The target is a TonB C-terminal domain-containing protein from Lentisphaerota, and the sequence used here may be a single domain of it. Its site lies almost entirely on β-strands, where hydrophobic side chains sit among polar and charged ones.

Target sequence: MKKYIITFAFLLALSLQAETYKEFLARFIPNKEIALPRAKNPKIRLEKIENEKIENITVIFYKRDGSIEQEITATKATISDLGNGKAELLLFDALIVATDEKGQNRKTTANQMSFKYEYQPVIIH

The binder is a nanobody (VHH), which starts as: QVQLVESGGGLVQTGDSLRLSCAASGRGASNYNMGWFRQAPGKERELVAAIDRLDEMIYYADFAKGRFTISRDNAKNMLYLRMSSLKPEDTAVYYCAAKGPEKIGFFEEDFEYWGQGTQVTVSS

Folding the sequences together gives this model.
């Protein structure tokens, strides 16, 4: 009885503090703004996701004043589990548009852009 | 006051591989975002690849697709560019460059420190 109760409480505490990769992936809801926990940036929007493959993604970085600093778009992207509580969002043939402090737009492209995020941080009690 | 020194350039044949290195020195060198640029004769300088100070964001140009890999070793303050399947079109002076962490992205005008460049020549 006592041993079983302690084990149950320990398992419940781990569940409340940890997010699985599947739970992280479920945050990627099409046509809604996606904000990652513990991160001010980026904000993400996508049209479709199926089996970790994404169609038409936008990734936006904001300045502290709330204006857009950088917007990255790609027609194709993937999410993958890197292990150790980390995920990778990989954009293909990305268009990057940034606005400088003077309000001028700058454009470039990237064959690949990788964004890593720790969905399961180490917690020390 | 970051100083950047490239090495590893040279003359190679089409299909060869080459690894460029960039030694960074100076106070706070590990806090800089870094990239590789190249300039062929008569052409504008262009970004090849860039990596942020935390190794969390990596950028590659279209022509680098599947052939080039950027990496860094912050303990040694080294930046690397591994180039494989080299083509004559890759012939250029390759520059290591660094910028402060406060500017997001990999636009050339944001890079404030530059190496002297190392020549890569790919023959037919």
């Amino acid at each position: 009885m006592k041993k079983y109760i302690i084990t149950f409480a320990f398992l419940l505490a781990l569940s409340l503090q940890a997010e699985t990769y599947k739970e992280f992936l479920a945050r990627f809801i099409p046509n809604k703004e996606i904000a990652l926990p513990r991160a001010k940036n980026p904000k993400i929007r996508l049209e479709k996701i199926e089996n970790e493959k994404i169609e038409n993604i936008t990734v936006i970085f904001y300045k502290r004043d709330g204006s857009i600093e950088q917007e990255i778009t790609a027609t194709k992207a993937t999410i993958s589990d890197l292990g150790n509580g980390k995920a990778e969002l990989l954009l293909f043939d990305a268009l990057i548009v940034a606005t400088d402090e003077k309000g001028q737009n700058r454009k470039t492209t990237a064959n690949q852009m990788s964004f890593k995020y720790e969905y399961q941080p180490v917690i020390i009690h | 006051q970051v100083q950047l020194v490239e090495s590893g350039g040279g003359l190679v044949q089409t299909g060869d591989s080459l690894r460029l290195s960039c030694a960074a020195s100076g106070r706070g060198a590990s806090n800089y975002n870094m990239g590789w640029f190249r300039q062929a004769p008569g052409k504008e300088r262009e970004l090849v690849a860039a990596i942020d100070r935390l190794d969390e964001m990596i950028y590659y140009a279209d022509f680098a697709k599947g052939r080039f890999t950027i990496s860094r070793d912050n303990a040694k303050n080294m930046l690397y560019l591994r180039m494989s399947s080299l083509k004559p079109e890759d012939t250029a002076v390759y520059y290591c460059a660094a910028k402060g962490p406060e500017k997001i992205g990999f636009f050339e005008e944001d890079f404030e420190y530059w190496g002297q460049g190392t020549q890569v020549t790919v023959s037919s």

Residues are numbered sequentially along each chain, not by an antibody scheme. All structures and outcomes here are computed predictions, plausible but untested by experiment. Each step makes one or two swaps in the working design, meaning the best binder so far.

The first step swaps binder Asp110 to Leu in CDR3, where the aspartate forms a salt bridge with target Arg106. Predicted binding is reduced. The variant has no reliable modelled pose, so its contacts are unknown, but leucine cannot supply the negative charge that may help here.

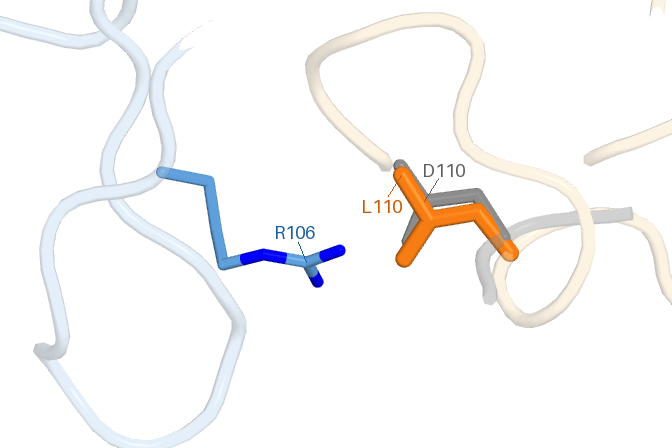
Binder Asp110 to Leu beside target Arg106, with the old side chain gray, the new one orange and the target's residues blue. Throughout, dashed lines are the polar contacts of just the one model drawn; the description keeps to bonds found in a majority of the models.

Next, binder Met57 to Thr changes a CDR2 residue that rests against target Phe61 and Phe115. The calculation disfavors it and leaves the binder's placement uncertain. Short, branched threonine probably cannot follow the aromatic rings as flexible methionine does.

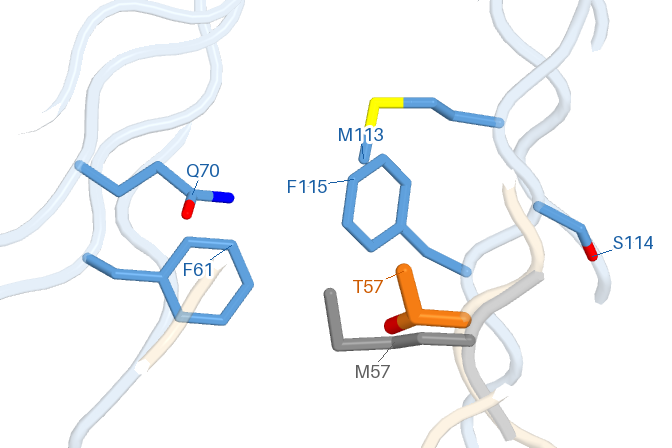
Binder Met57 to Thr, with target Phe61, Met113 and Phe115.

Binder Phe107 to Leu replaces a CDR3 ring lying across target Ile96, Ala98, Arg106, Lys107 and Thr108. Predicted affinity is lower, and no dependable pose emerges. Leucine is also hydrophobic, which suggests that the ring's breadth and flatness matter.

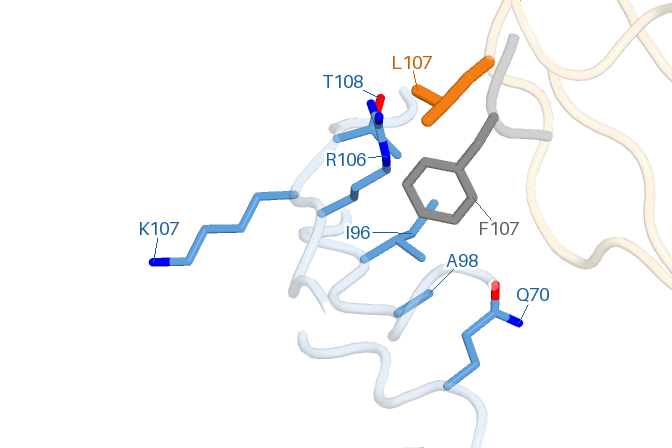
Binder Phe107 to Leu, with target Ile96, Ala98, Arg106 and Thr108.

The following step pairs binder Tyr59 to Phe with Phe107 to Arg. Tyr59, in CDR2, only grazes target Gln112 and Met113, while Phe107 covers the patch around target Ala98. The pair is disfavored by the calculation, with no clear docking. Arginine might be repelled by target Arg106, though the effects of the swaps cannot be separated.

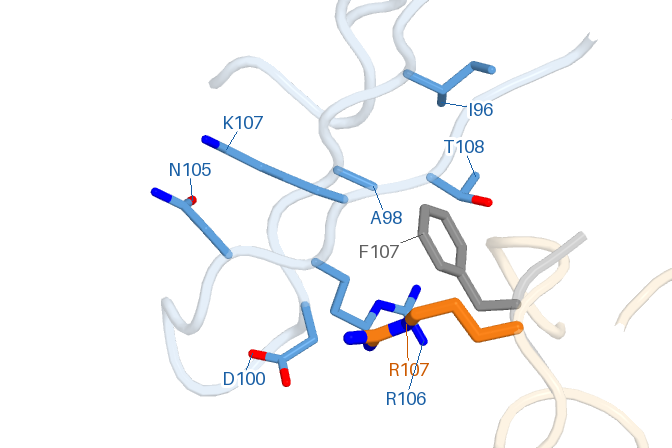
Binder Phe107 to Arg, laid onto the earlier design's pose, with target Ile96, Ala98 and Arg106.

Binder Asp110 to Pro again replaces the acid paired with target Arg106. Predicted binding is reduced, and the complex is poorly defined. Proline carries no charge and restricts the backbone, either of which could unsettle CDR3.

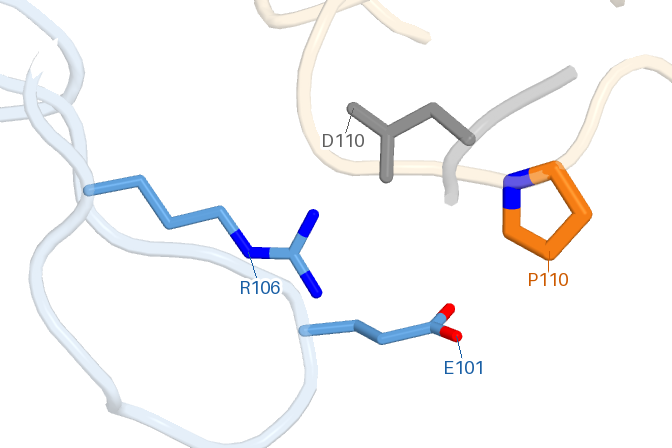
Binder Asp110 to Pro, with target Glu101 and Arg106.

Binder Asp110 to Asn turns the same partner of target Arg106 into a neutral amide of similar shape. Predicted affinity is lower here too, without a trustworthy pose. Together with leucine and proline, this suggests that the starting design benefits from the charge itself.

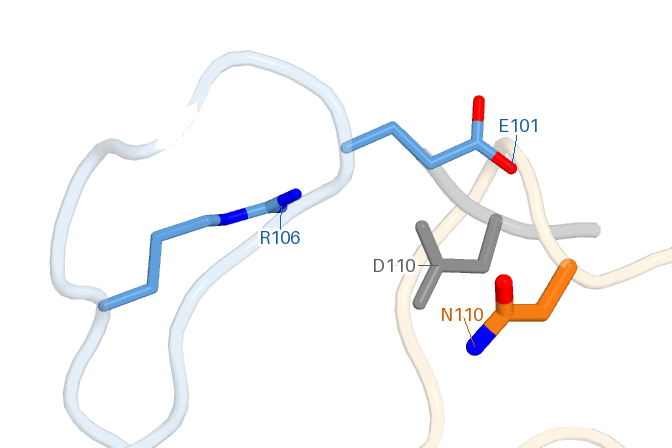
Binder Asp110 to Asn, with target Glu101 and Arg106.

Binder Tyr59 to Glu puts an acid in place of the ring that brushes target Gln112 and Met113. The calculation disfavors the swap and cannot place the variant with confidence. Such light contacts explain little, although a charge may be costly near hydrophobic target side chains.

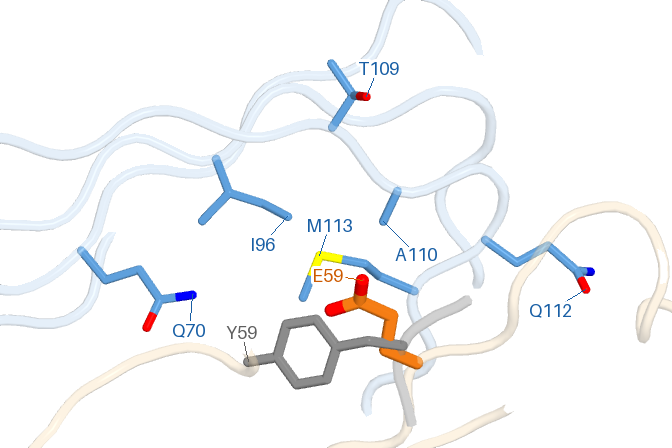
Binder Tyr59 to Glu, with target Ile96, Ala110, Gln112 and Met113.

Binder Phe107 to Tyr adds a hydroxyl to the ring that covers target Ile96, Ala98 and Arg106 through Thr108. Predicted binding is reduced, and the pose is unresolved. With the rest of the loop as it is, the hydroxyl may lack room or a hydrogen-bond partner.

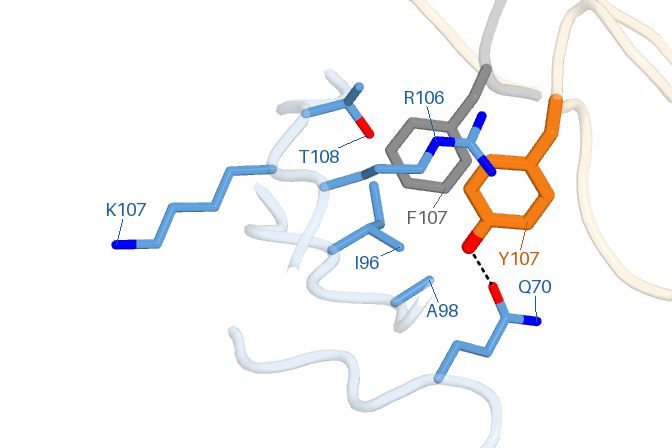
Binder Phe107 to Tyr, with target Ile96, Ala98, Arg106 and Lys107.

In CDR3, binder Glu109 to Leu replaces a residue that both leans on target Arg106 and forms a salt bridge with it. The result is lower predicted affinity and no firm placement. Leucine could still lie along the arginine, so the missing charge is the likelier cause.

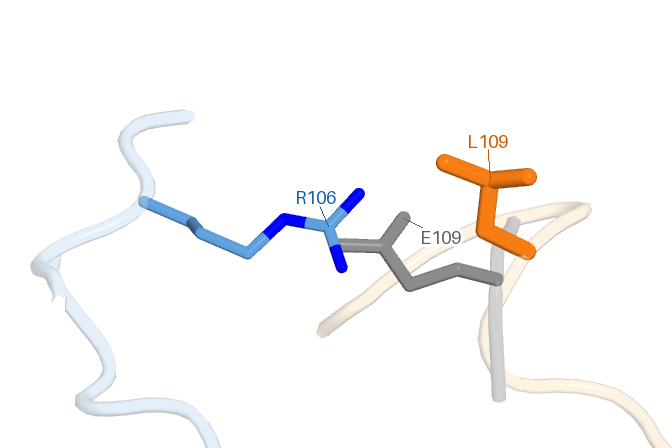
Binder Glu109 to Leu, with target Arg106.

Binder Gly105 to Ser and Phe107 to Asp come together in CDR3. The glycine just reaches target Gln70, and the ring spans the patch around target Ile96 and Ala98. The calculation disfavors the combination, giving no reliable contacts. A small acid seems a poor match for that patch, but serine may contribute too.

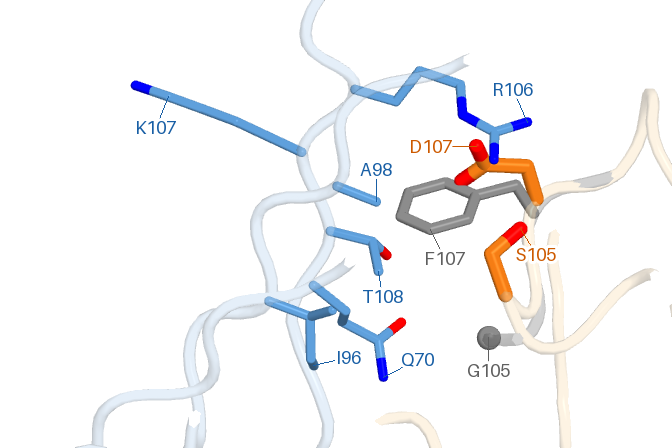
Binder Gly105 to Ser and Phe107 to Asp, laid onto the earlier design's pose, with target Gln70, Ile96 and Ala98.

Another step combines binder Ile104 to Leu with Phe107 to Tyr. Ile104, in CDR3, sits against target Phe61 and Glu69, and Phe107 against the target's Ala98 patch. Predicted binding is essentially unchanged, so the starting sequence remains the working design.

The pose shifts, however. Leu104 meets target Gln70 and Ala98, while Tyr107 rests on target Arg106 and hydrogen-bonds to the backbone of target Lys107. Binder Met57 leaves target Phe61 and Phe115 for Ala110. The backbone bond of binder Ile58 moves from target Ser114 to Asn111, and binder Glu56 takes over at Ser114. Since Tyr107 alone is disfavored, Leu104 appears to compensate, perhaps by allowing this different strand alignment.

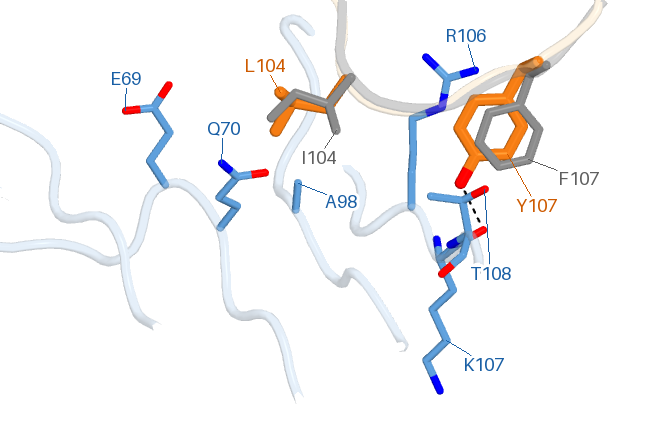
Binder Ile104 to Leu and Phe107 to Tyr, with the old binder laid onto the new pose beside target Glu69, Gln70, Ala98 and Arg106.

Binder Phe106 to Leu alters a CDR3 residue in only glancing contact with target Met113. Predicted binding is improved, and the swap enters the working design. Leu106 makes only faint contact with target Gln70, Ile96 and Met113, but binder framework residue Asp62 now touches and hydrogen-bonds to target Thr109.

Meanwhile, binder Lys65 loses contact with target Asn111, and binder Glu109 approaches the like charge of target Asp100. Binder Asp110 gives up its salt bridge to target Arg106, so that bridge seems dispensable in this setting. The gain is probably indirect, with the smaller side chain letting the binder settle differently.

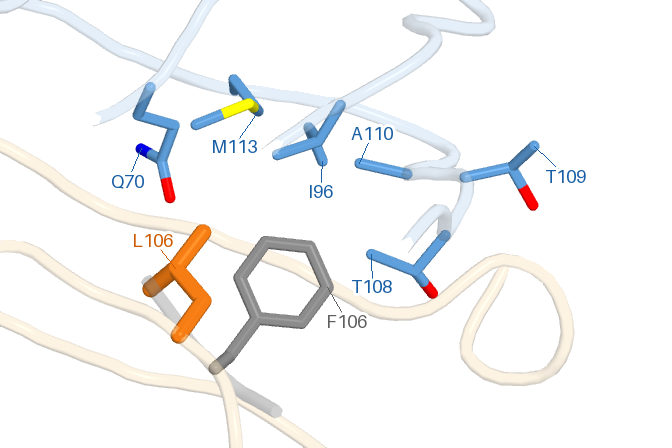
Binder Phe106 to Leu, with target Gln70, Ile96, Thr109 and Met113.

Binder Leu106 to Ser is then tried with Phe107 to Tyr. The leucine skims target Gln70, Ile96 and Met113, while the ring lies on target Ala98 and Arg106 through Thr108. Predicted affinity is much lower, with no credible pose. Tyrosine was already disfavored alone, and serine may remove hydrophobic support from the loop, but their shares are unknown.

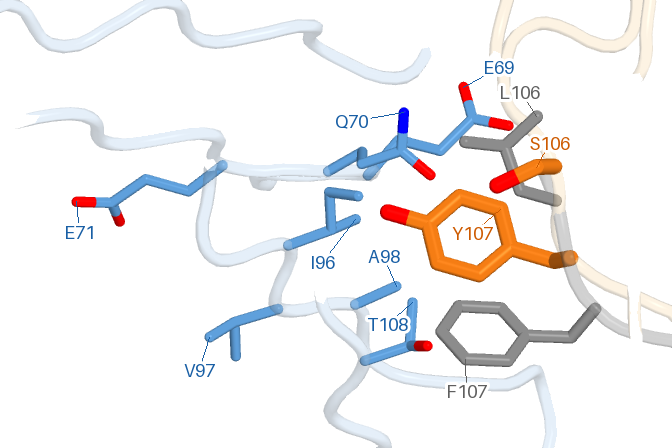
Binder Leu106 to Ser and Phe107 to Tyr, laid onto the earlier design's pose, with target Gln70, Ile96, Ala98 and Thr108.

The next step makes binder Ile104 to Thr and Gly105 to Lys. The isoleucine contacts target Phe61 and Glu69, whereas the glycine hardly meets target Glu69 and Gln70. The calculation favors the pair, and both are carried forward. Thr104 only brushes target Glu69 and Gln70. Lys105 lies against target Glu69 and Ala98, forms a salt bridge with that glutamate and hydrogen-bonds to the backbone of target Thr99. A more polar loop may suit this part of the site, though neither swap is tested alone.

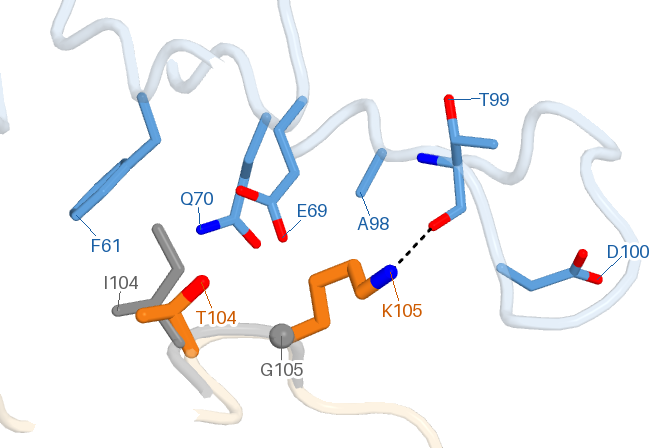
Binder Ile104 to Thr and Gly105 to Lys, with target Phe61, Glu69, Gln70, Ala98 and Thr99.

Binder Met57 to Tyr and Glu109 to Tyr replace, respectively, the contact with target Phe61 and Phe115 and the salt bridge to target Arg106. Predicted binding is greatly reduced, and the docking is uncertain. Crowding at the phenylalanines, loss of the charge pair, or both could be responsible.

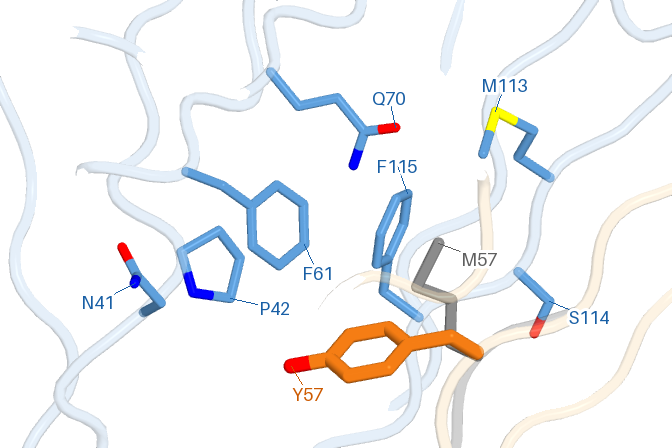
Binder Met57 to Tyr, with target Phe61, Met113 and Phe115.

Binder Tyr59 to Met changes a ring that by now lies against target Ile96, Ala110 and Met113 and hydrogen-bonds to the backbone of target Thr109. Predicted affinity is lower. Methionine keeps the packing partners but loses the hydrogen bond. Elsewhere, binder Phe107 regains target Ile96, and binder Asp62 nears the like charge of target Asp93. The lost bond and that repulsion are plausible causes.

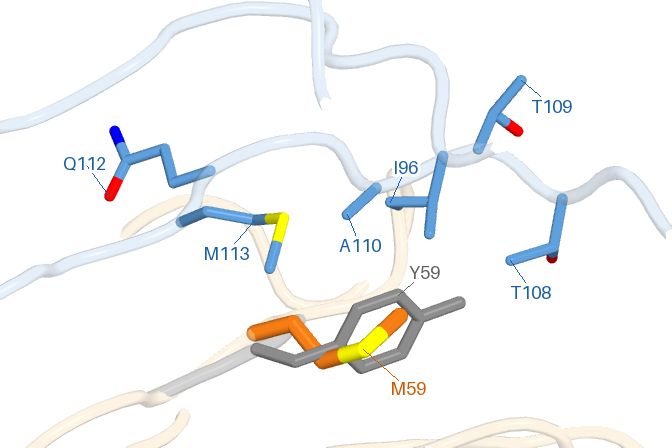
Binder Tyr59 to Met, with target Ile96, Thr109, Ala110 and Met113.

Binder Lys105 to Thr shortens the side chain that pairs with target Glu69, touches Ala98 and bonds to the Thr99 backbone. Predicted binding is greatly improved, and this becomes the working design. Thr105 keeps only the packing against target Glu69. However, binder Thr104 gains a hydrogen bond from its backbone to target Glu69 and another to target Gln70, and binder Tyr59 reaches target Thr108. Compact threonine probably lets the loop seat more closely, outweighing the lost salt bridge.

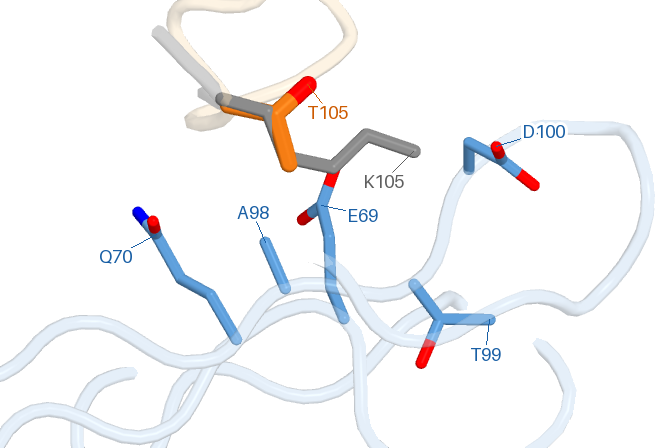
Binder Lys105 to Thr, with target Glu69, Gln70, Ala98 and Thr99.

The best design overall carries Ile104 to Thr, Gly105 to Thr and Phe106 to Leu. Its predicted affinity is much higher than that of the start, and its interface is modelled with confidence.

Final sequence: QVQLVESGGGLVQTGDSLRLSCAASGRGASNYNMGWFRQAPGKERELVAAIDRLDEMIYYADFAKGRFTISRDNAKNMLYLRMSSLKPEDTAVYYCAAKGPEKTTLFEEDFEYWGQGTQVTVSS

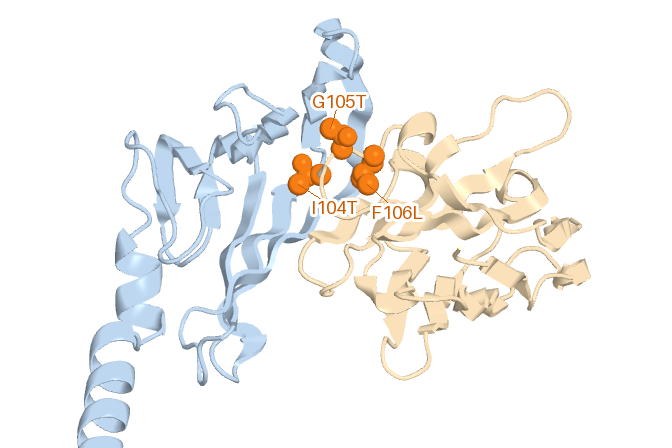
The whole final complex, with the target pale blue, the binder pale orange and the side chains that differ from the start as orange spheres.

Against this target, the predictions favor a binder that pairs with a strand: the backbones of binder Glu56, Ile58 and Tyr60 bond along the target stretch from Asn111 to Lys116. Beside them, the calculation prefers flexible, hydrophobic Met57 on target Phe61 and Phe115, and Tyr59, which offers both packing and a hydrogen bond. Binder Asp62 adds hydrogen bonds around target Thr109, while binder Asp55 and Lys103 form salt bridges with target Lys116 and Glu101, though no swap tests these positions.

In CDR3, the predictions favor small polar threonines at 104 and 105 against target Glu69 and Gln70, leucine at 106, phenylalanine at 107 over target Ala98, and an acid at 109 facing target Arg106. They argue for keeping Asp110, although its salt bridge does not persist. They disfavor neutralizing these acids, shortening Met57 to threonine, trading Tyr59 for glutamate or methionine, and giving up the aromatic ring at 107, where even tyrosine breaks even only alongside Leu104 in a shifted pose.